# A minibinder on the helical face of TusA

The binder covers a mostly helical surface of TusA, a sulfurtransferase from Bacillales. Nonpolar side chains, including a proline, a methionine and a tryptophan, share this surface with lysines and aspartates. Every structure and outcome here is a computed prediction, unverified by measurement.

Target sequence: MNIDLQLDAKGLACPMPIVRTKKAIDTLEAGQILEVTVTDKGSLADIPAWANASKNTILSQEVNGEEITFTIQKG

Starting binder, 92 residues: SNPELREFRVVMENFKVFARRRGNIVFAVIRDKKDVLILEFNIKEYSRDEIKEKARRFLREIRRKFGEEAYDVMLVILIILLSDLGLNLEDQ

Here is the predicted structure of the unmutated complex.
Amino acid sequence: MNIDLQLDAKGLACPMPIVRTKKAIDTLEAGQILEVTVTDKGSLADIPAWANASKNTILSQEVNGEEITFTIQKG
Amino acid sequence: SNPELREFRVVMENFKVFARRRGNIVFAVIRDKKDVLILEFNIKEYSRDEIKEKARRFLREIRRKFGEEAYDVMLVILIILLSDLGLNLEDQ
Repeated sequence: MNIDLQLDAKGLACPMPIVRTKKAIDTLEAGQILEVTVTDKGSLADIPAWANASKNTILSQEVNGEEITFTIQKG
Repeated sequence: SNPELREFRVVMENFKVFARRRGNIVFAVIRDKKDVLILEFNIKEYSRDEIKEKARRFLREIRRKFGEEAYDVMLVILIILLSDLGLNLEDQ
């Protein structure tokens, strides 16, 4: 899997990780892949909700301790 | 988790946001030192197109009165709160 952009959104409280994610993915072309890492537990529900509503696809979601890493493909 | 209730409380340097959805009732407010804008409605009372226009009008006013950062924050919040309706809330 080729990651086109990595975003560090650790330490941000909801909804700021998602605001940053939207801004990052808006710089990509359709099909390109963003990796975003957060520490906000609300993002477990909120990032998928945002992605679905914005027609972006979550390819993977990994939890490692307090860090959550999403891989998102721009639709 | 409780899908009938979702809240956001955001305190930024230049504005504050509170937004909540409880079942079909959506409430959102943004304020600073001088201005306040409020959106409140029952989803069941409106069509999807009417809800989309209500949200878009609210967001346009936020951009004009509070700026781009406030618009971005509230846009993401409303996208999440209304995610089950499949609306495109960004301006054209």

One stretch of the target contributes C14, P15, M16, I18, V19, K22, K23 and D26, and another contributes A45, D46, A49, W50, A53 and K55. The binder meets them mainly with its first strand and second helix. Each candidate adds mutations to the reference, meaning the best binder so far, and is compared with it.

## The second helix and its neighbours

Once I80W is introduced, the predicted interaction with the target weakens sharply. In the reference, binder I80 rests against target D46, whereas with tryptophan the binder cannot be placed reliably. The large ring probably needs more room than this site offers.

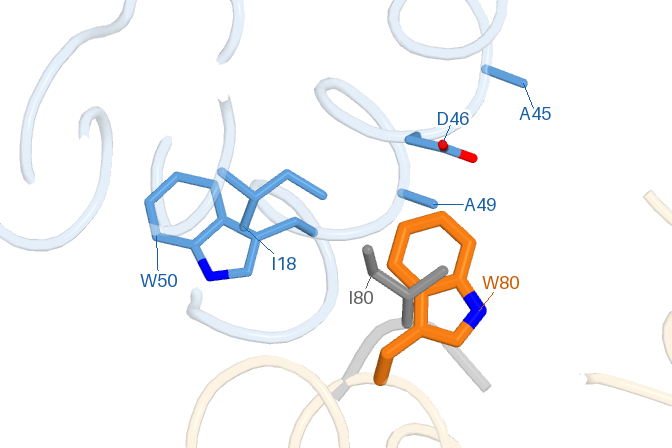
I80W near target I18, A45, D46, A49 and W50, with the old side chain gray, the new one orange and target residues blue. Dashes in these pictures mark polar contacts in a single prediction; the description keeps to bonds found in a majority of the models.

The V76W mutation badly hurts modelled binding. Binder V76 sits against target I18 and V19, a nonpolar match. The tryptophan version has no dependable docked structure, so crowding is a plausible cause but only an inference.

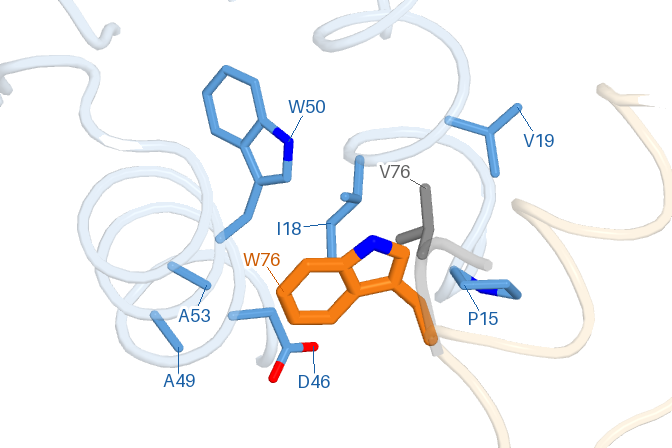
V76W with surrounding target residues, including I18, V19 and W50.

What R6F/I79H produces is far weaker predicted binding. Binder R6, on the first strand, originally forms a salt bridge with target D46, while binder I79 lies against target W50. Phenylalanine removes the charge, histidine makes a nonpolar contact more polar, and the arrangement of the complex becomes uncertain. Either mutation, or both, could be responsible.

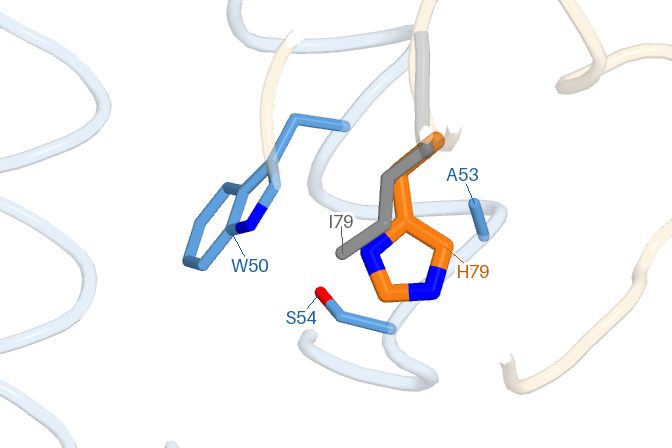
I79H beside target W50, A53 and S54.

Candidate L75D is predicted to roughly preserve affinity. Binder L75 leans on target K22, which the shorter aspartate only grazes. Binder D72 gains a salt bridge to that lysine, perhaps compensating, while binder S83 loses its packing against target A49. The starting design remains the reference.

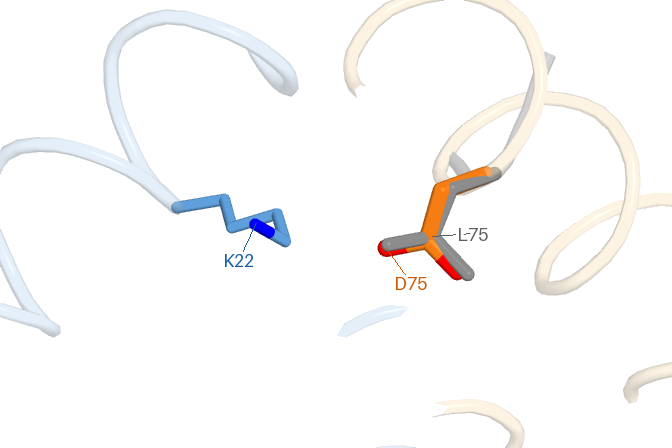
L75D beside target K22.

With I80R, computed binding deteriorates greatly relative to the reference. Arginine might seem a natural partner for target D46, which the isoleucine touches, yet no convincing complex emerges. As with tryptophan, size may be the obstacle, and burying a charge could add to the cost.

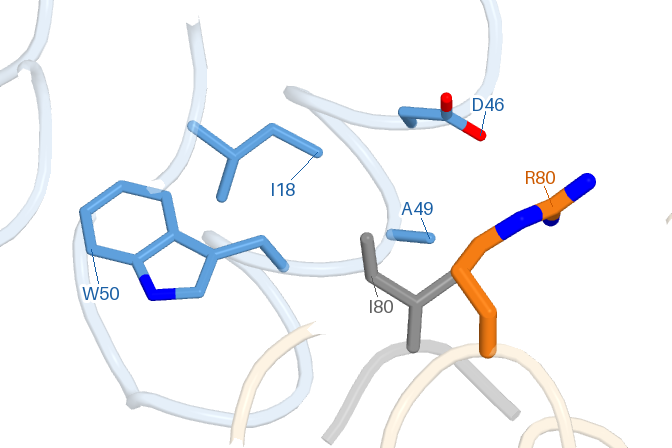
I80R among target I18, D46, A49 and W50.

## Around the first strand and the loops

L5N leaves the binder's predicted hold on the target tighter. Neither leucine nor asparagine at this strand position keeps a consistent contact with the target, and binder S83 loses its packing against target A49. The contacts do not explain the gain. L5N is carried forward in the new reference.

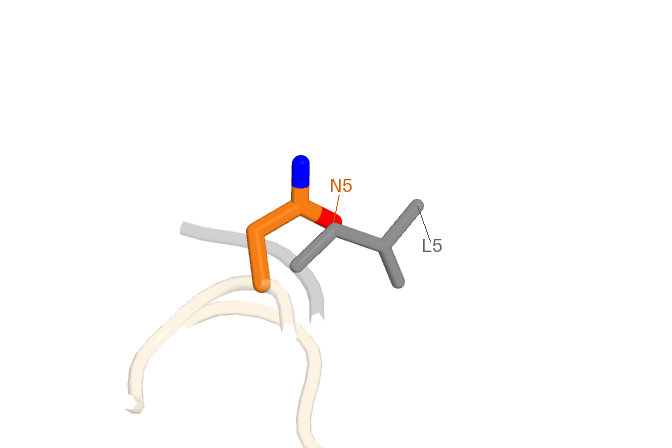
L5N, with no target residue close enough to be drawn.

Once M12G/G86P is introduced, the modelled interaction weakens. Binder M12, on the strand, lies against target M16, and glycine gives up that contact. Binder loop position 86 makes no lasting contact as either residue. Elsewhere, binder V73 meets target M16, and target K22 trades packing with binder L75 for a salt bridge with binder D72. Both mutations alter backbone flexibility, and their effects cannot be separated here.

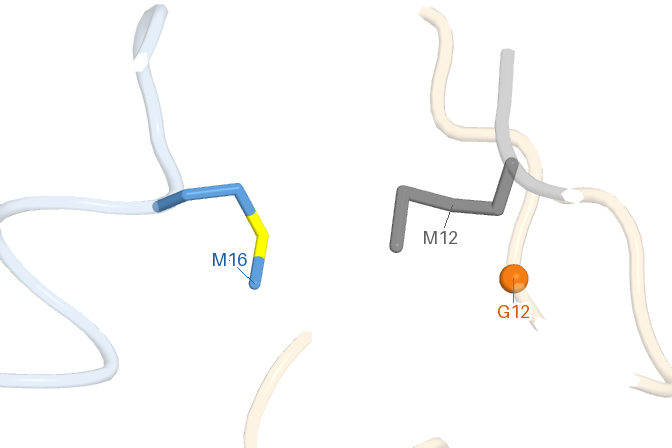
M12G beside target M16.

The I77V mutation is about neutral for predicted binding. Valine is one carbon smaller, but this helix position still rests on target P15, suggesting that either branched side chain can cover the proline ring. The reference keeps I77.

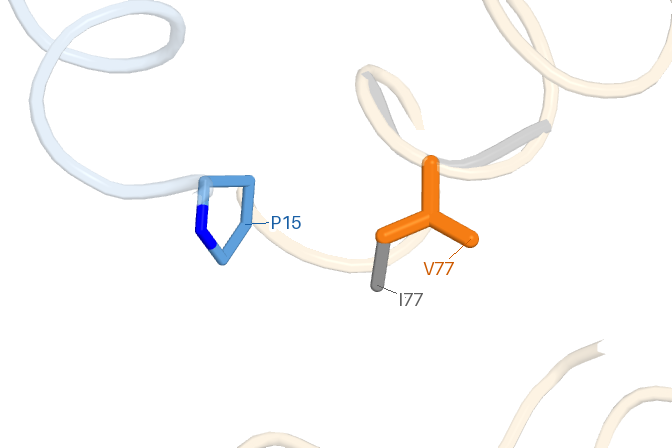
I77V beside target P15.

M12Q produces weaker computed binding. Glutamine is about as long as methionine, yet it only brushes target M16, which binder V73 now contacts. Taken with the glycine candidate, this suggests that the target methionine prefers a nonpolar partner at binder position 12.

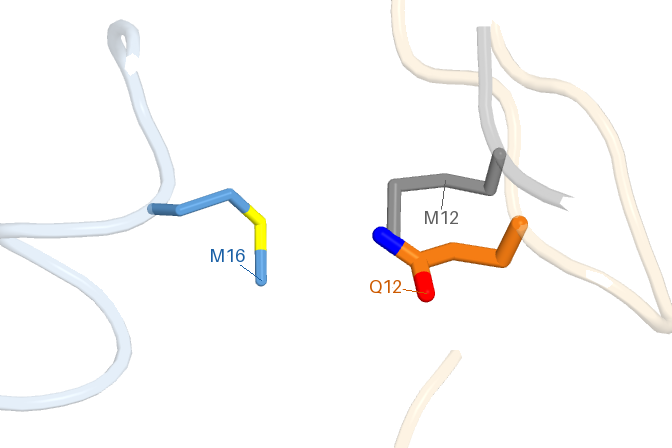
M12Q beside target M16.

Candidate S1Y/E90D is expected to leave affinity about the same. Binder S1 scarcely reaches target A45, whereas tyrosine lies against target A45 and A49 and hydrogen-bonds to target D46. At binder loop position 90, aspartate keeps both glutamate's salt bridge to target K22 and its proximity to the like-charged target D26. Added contacts need not mean a better design, and neither mutation is kept.

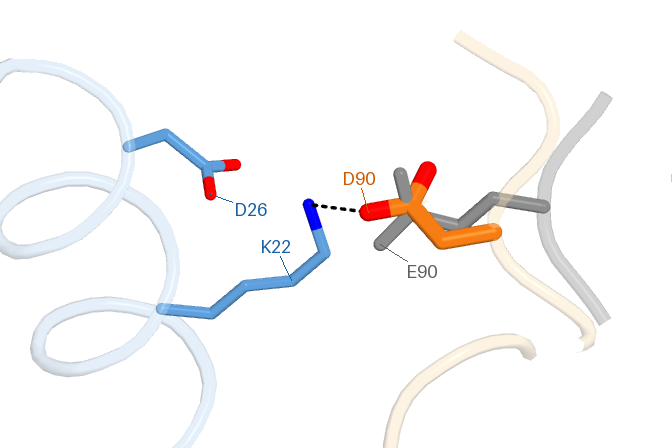
E90D near target K22 and D26.

## The middle of the interface and its polar rim

With I80F, predicted binding deteriorates relative to the reference. Phenylalanine retains the contact with target D46 and adds target I18, and binder V73 reaches target M16. However, binder I79 loses its packing against target W50. All three larger replacements for I80 fare worse, consistent with a space that suits isoleucine.

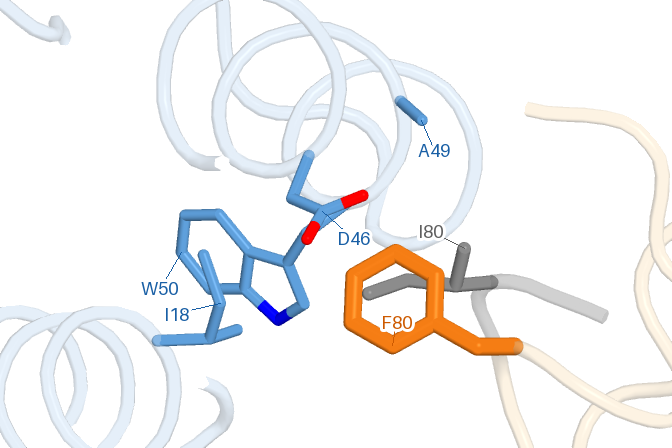
I80F among target I18, D46, A49 and W50.

D72I/V76L leaves the modelled hold on the target much looser. Isoleucine at binder position 72 still touches target K23 and adds target V19, but cannot form aspartate's salt bridge to the lysine. Leucine at binder position 76 extends beyond target I18 and V19 to K22 and W50, and binder I80 gains target I18. The lost charge pair, crowding by leucine, or both may outweigh the extra contacts.

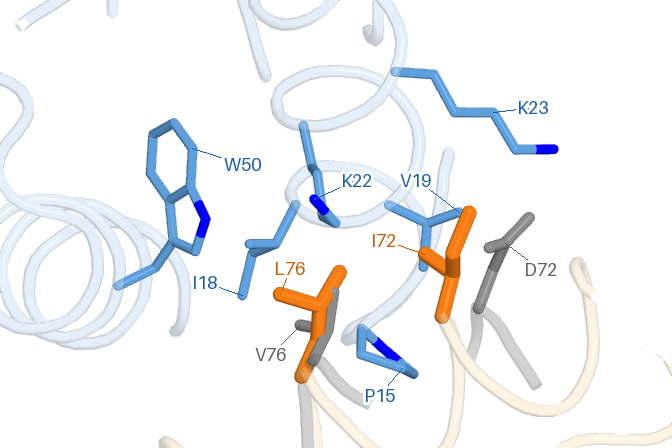
D72I/V76L with target P15, I18, V19, K22, K23 and W50.

Once N88Q is introduced, the predicted interaction strengthens. Binder N88, in a loop, has no regular partner on the target, but glutamine hydrogen-bonds to target K55, plausibly because it reaches one carbon farther. Binder D72 also gains packing and a salt bridge with target K22, though it comes near the like-charged target D26. N88Q joins L5N in the reference.

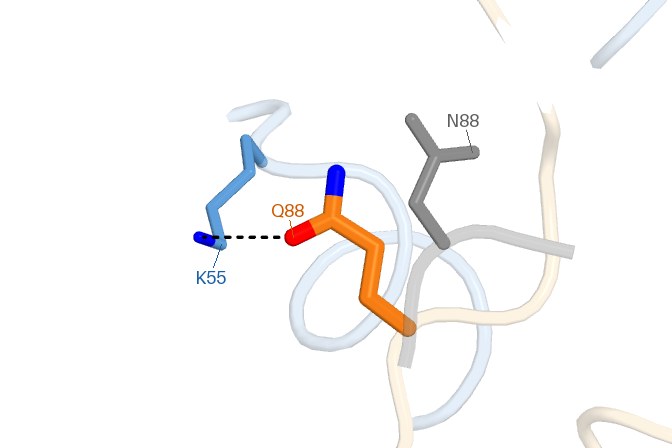
N88Q beside target K55.

The F66L/V73T pair is roughly neutral for computed binding. Position 66, on the binder's first helix, has no sustained target contact before or after. Binder V73 sits against target V19, which the more polar threonine hardly meets, so that contact appears to tolerate some change. The reference is unchanged.

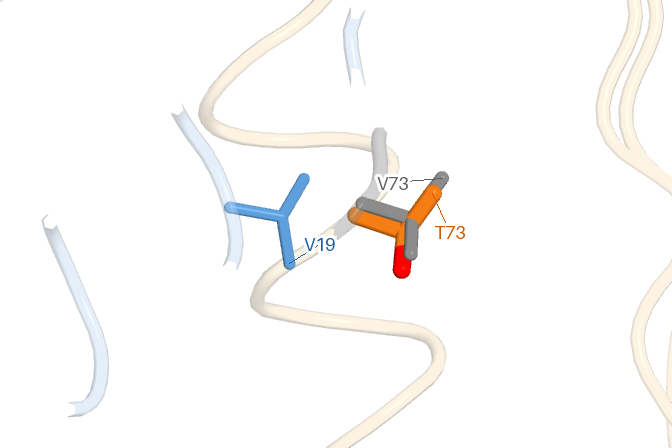
V73T beside target V19.

## The target helix bearing D46 and W50

What R6Y produces is weaker predicted binding. The salt bridge to target D46 disappears, and tyrosine only skims target A45, D46 and A49. Binder I80 gains target W50, but binder F8 loses its packing with target P15 and binder D72 loses its contacts with target K22. This single mutation supports a role for the arginine's charge, which also fits the R6F/I79H result.

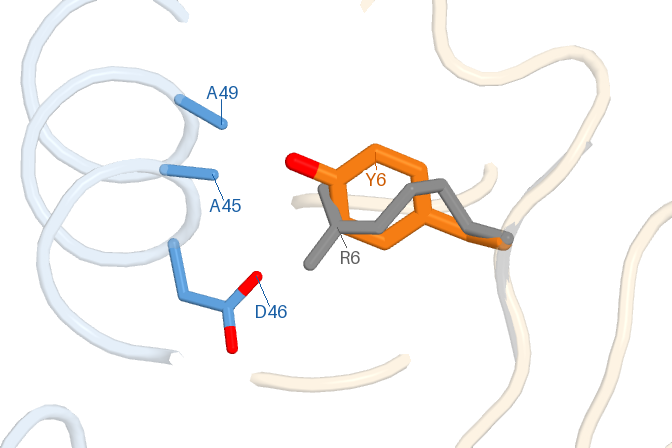
R6Y near target A45, D46 and A49, with the old binder laid onto the new pose.

Candidate I79V is predicted to lower affinity. Both side chains lie against target W50, so the contacts alone do not explain the loss. Valine may simply cover less of the broad ring, and the reference keeps I79.

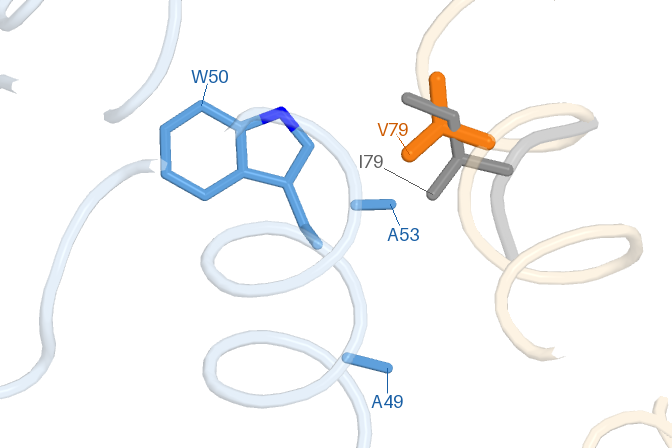
I79V beside target A49, W50 and A53.

With L75I/S83R, modelled binding improves relative to the reference. Isoleucine at binder position 75 maintains leucine's contact with target K22. Binder S83 makes only glancing contact with target A49, whereas arginine lies along it and forms a salt bridge with target D46. Binder V76 also gains target K22, binder I79 gains target A53, and binder E90 is no longer close to target D26. The new charge pair is an appealing explanation, but neither mutation is tested alone. Both are carried forward.

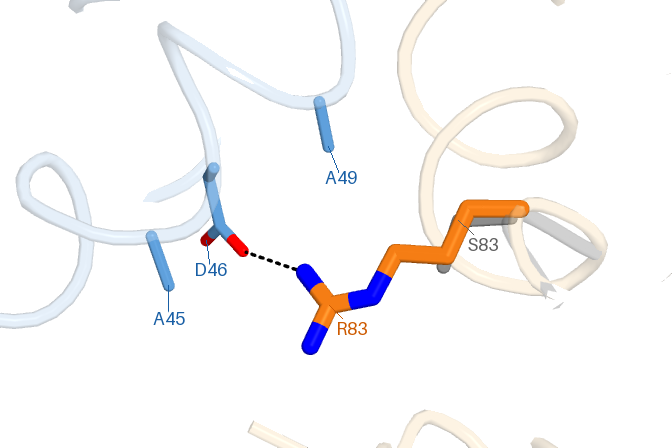
S83R near target A45, D46 and A49.

## The whole interface

The best design is L5N/L75I/S83R/N88Q. It is predicted to bind far better than the start, and its interface is modelled with confidence.

Final sequence: SNPENREFRVVMENFKVFARRRGNIVFAVIRDKKDVLILEFNIKEYSRDEIKEKARRFLREIRRKFGEEAYDVMIVILIILLRDLGLQLEDQ

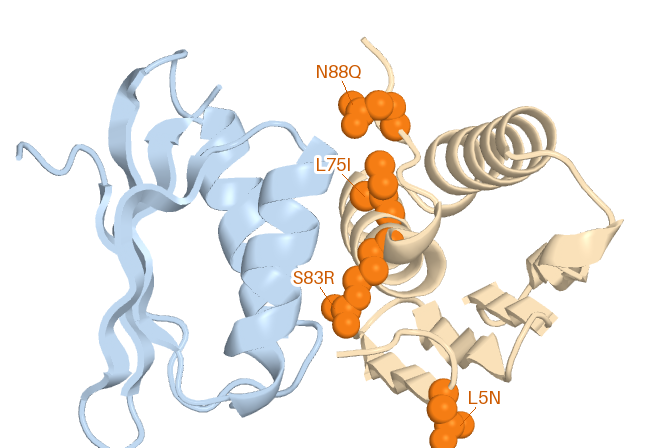
The final complex, with the target pale blue, the binder pale orange and the side chains that differ from the start as orange spheres.

The predictions favor a closely fitted, nonpolar face on the binder's second helix: V76 against target I18 and V19, I79 against target W50 and A53, and I80 against target D46. Binder position 77 accepts isoleucine or valine over target P15. On the strand, binder M12 is preferred opposite target M16. Binder F8 and V10 cover the target's C14 and P15 loop, though neither is varied here.

Around this core, the predictions favor complementary polar groups: arginines at binder positions 6 and 83 for target D46, and aspartate at binder position 72 near target K22 and K23. They also favor binder N5, for no evident reason, and binder Q88, although its hydrogen bond to target K55 is not among the final model's main contacts.

The changes to avoid, on these predictions, are added bulk at binder positions 76 and 80, a shorter side chain at 79, loss of nonpolar contact at 12, and an aromatic ring in place of the charge at 6.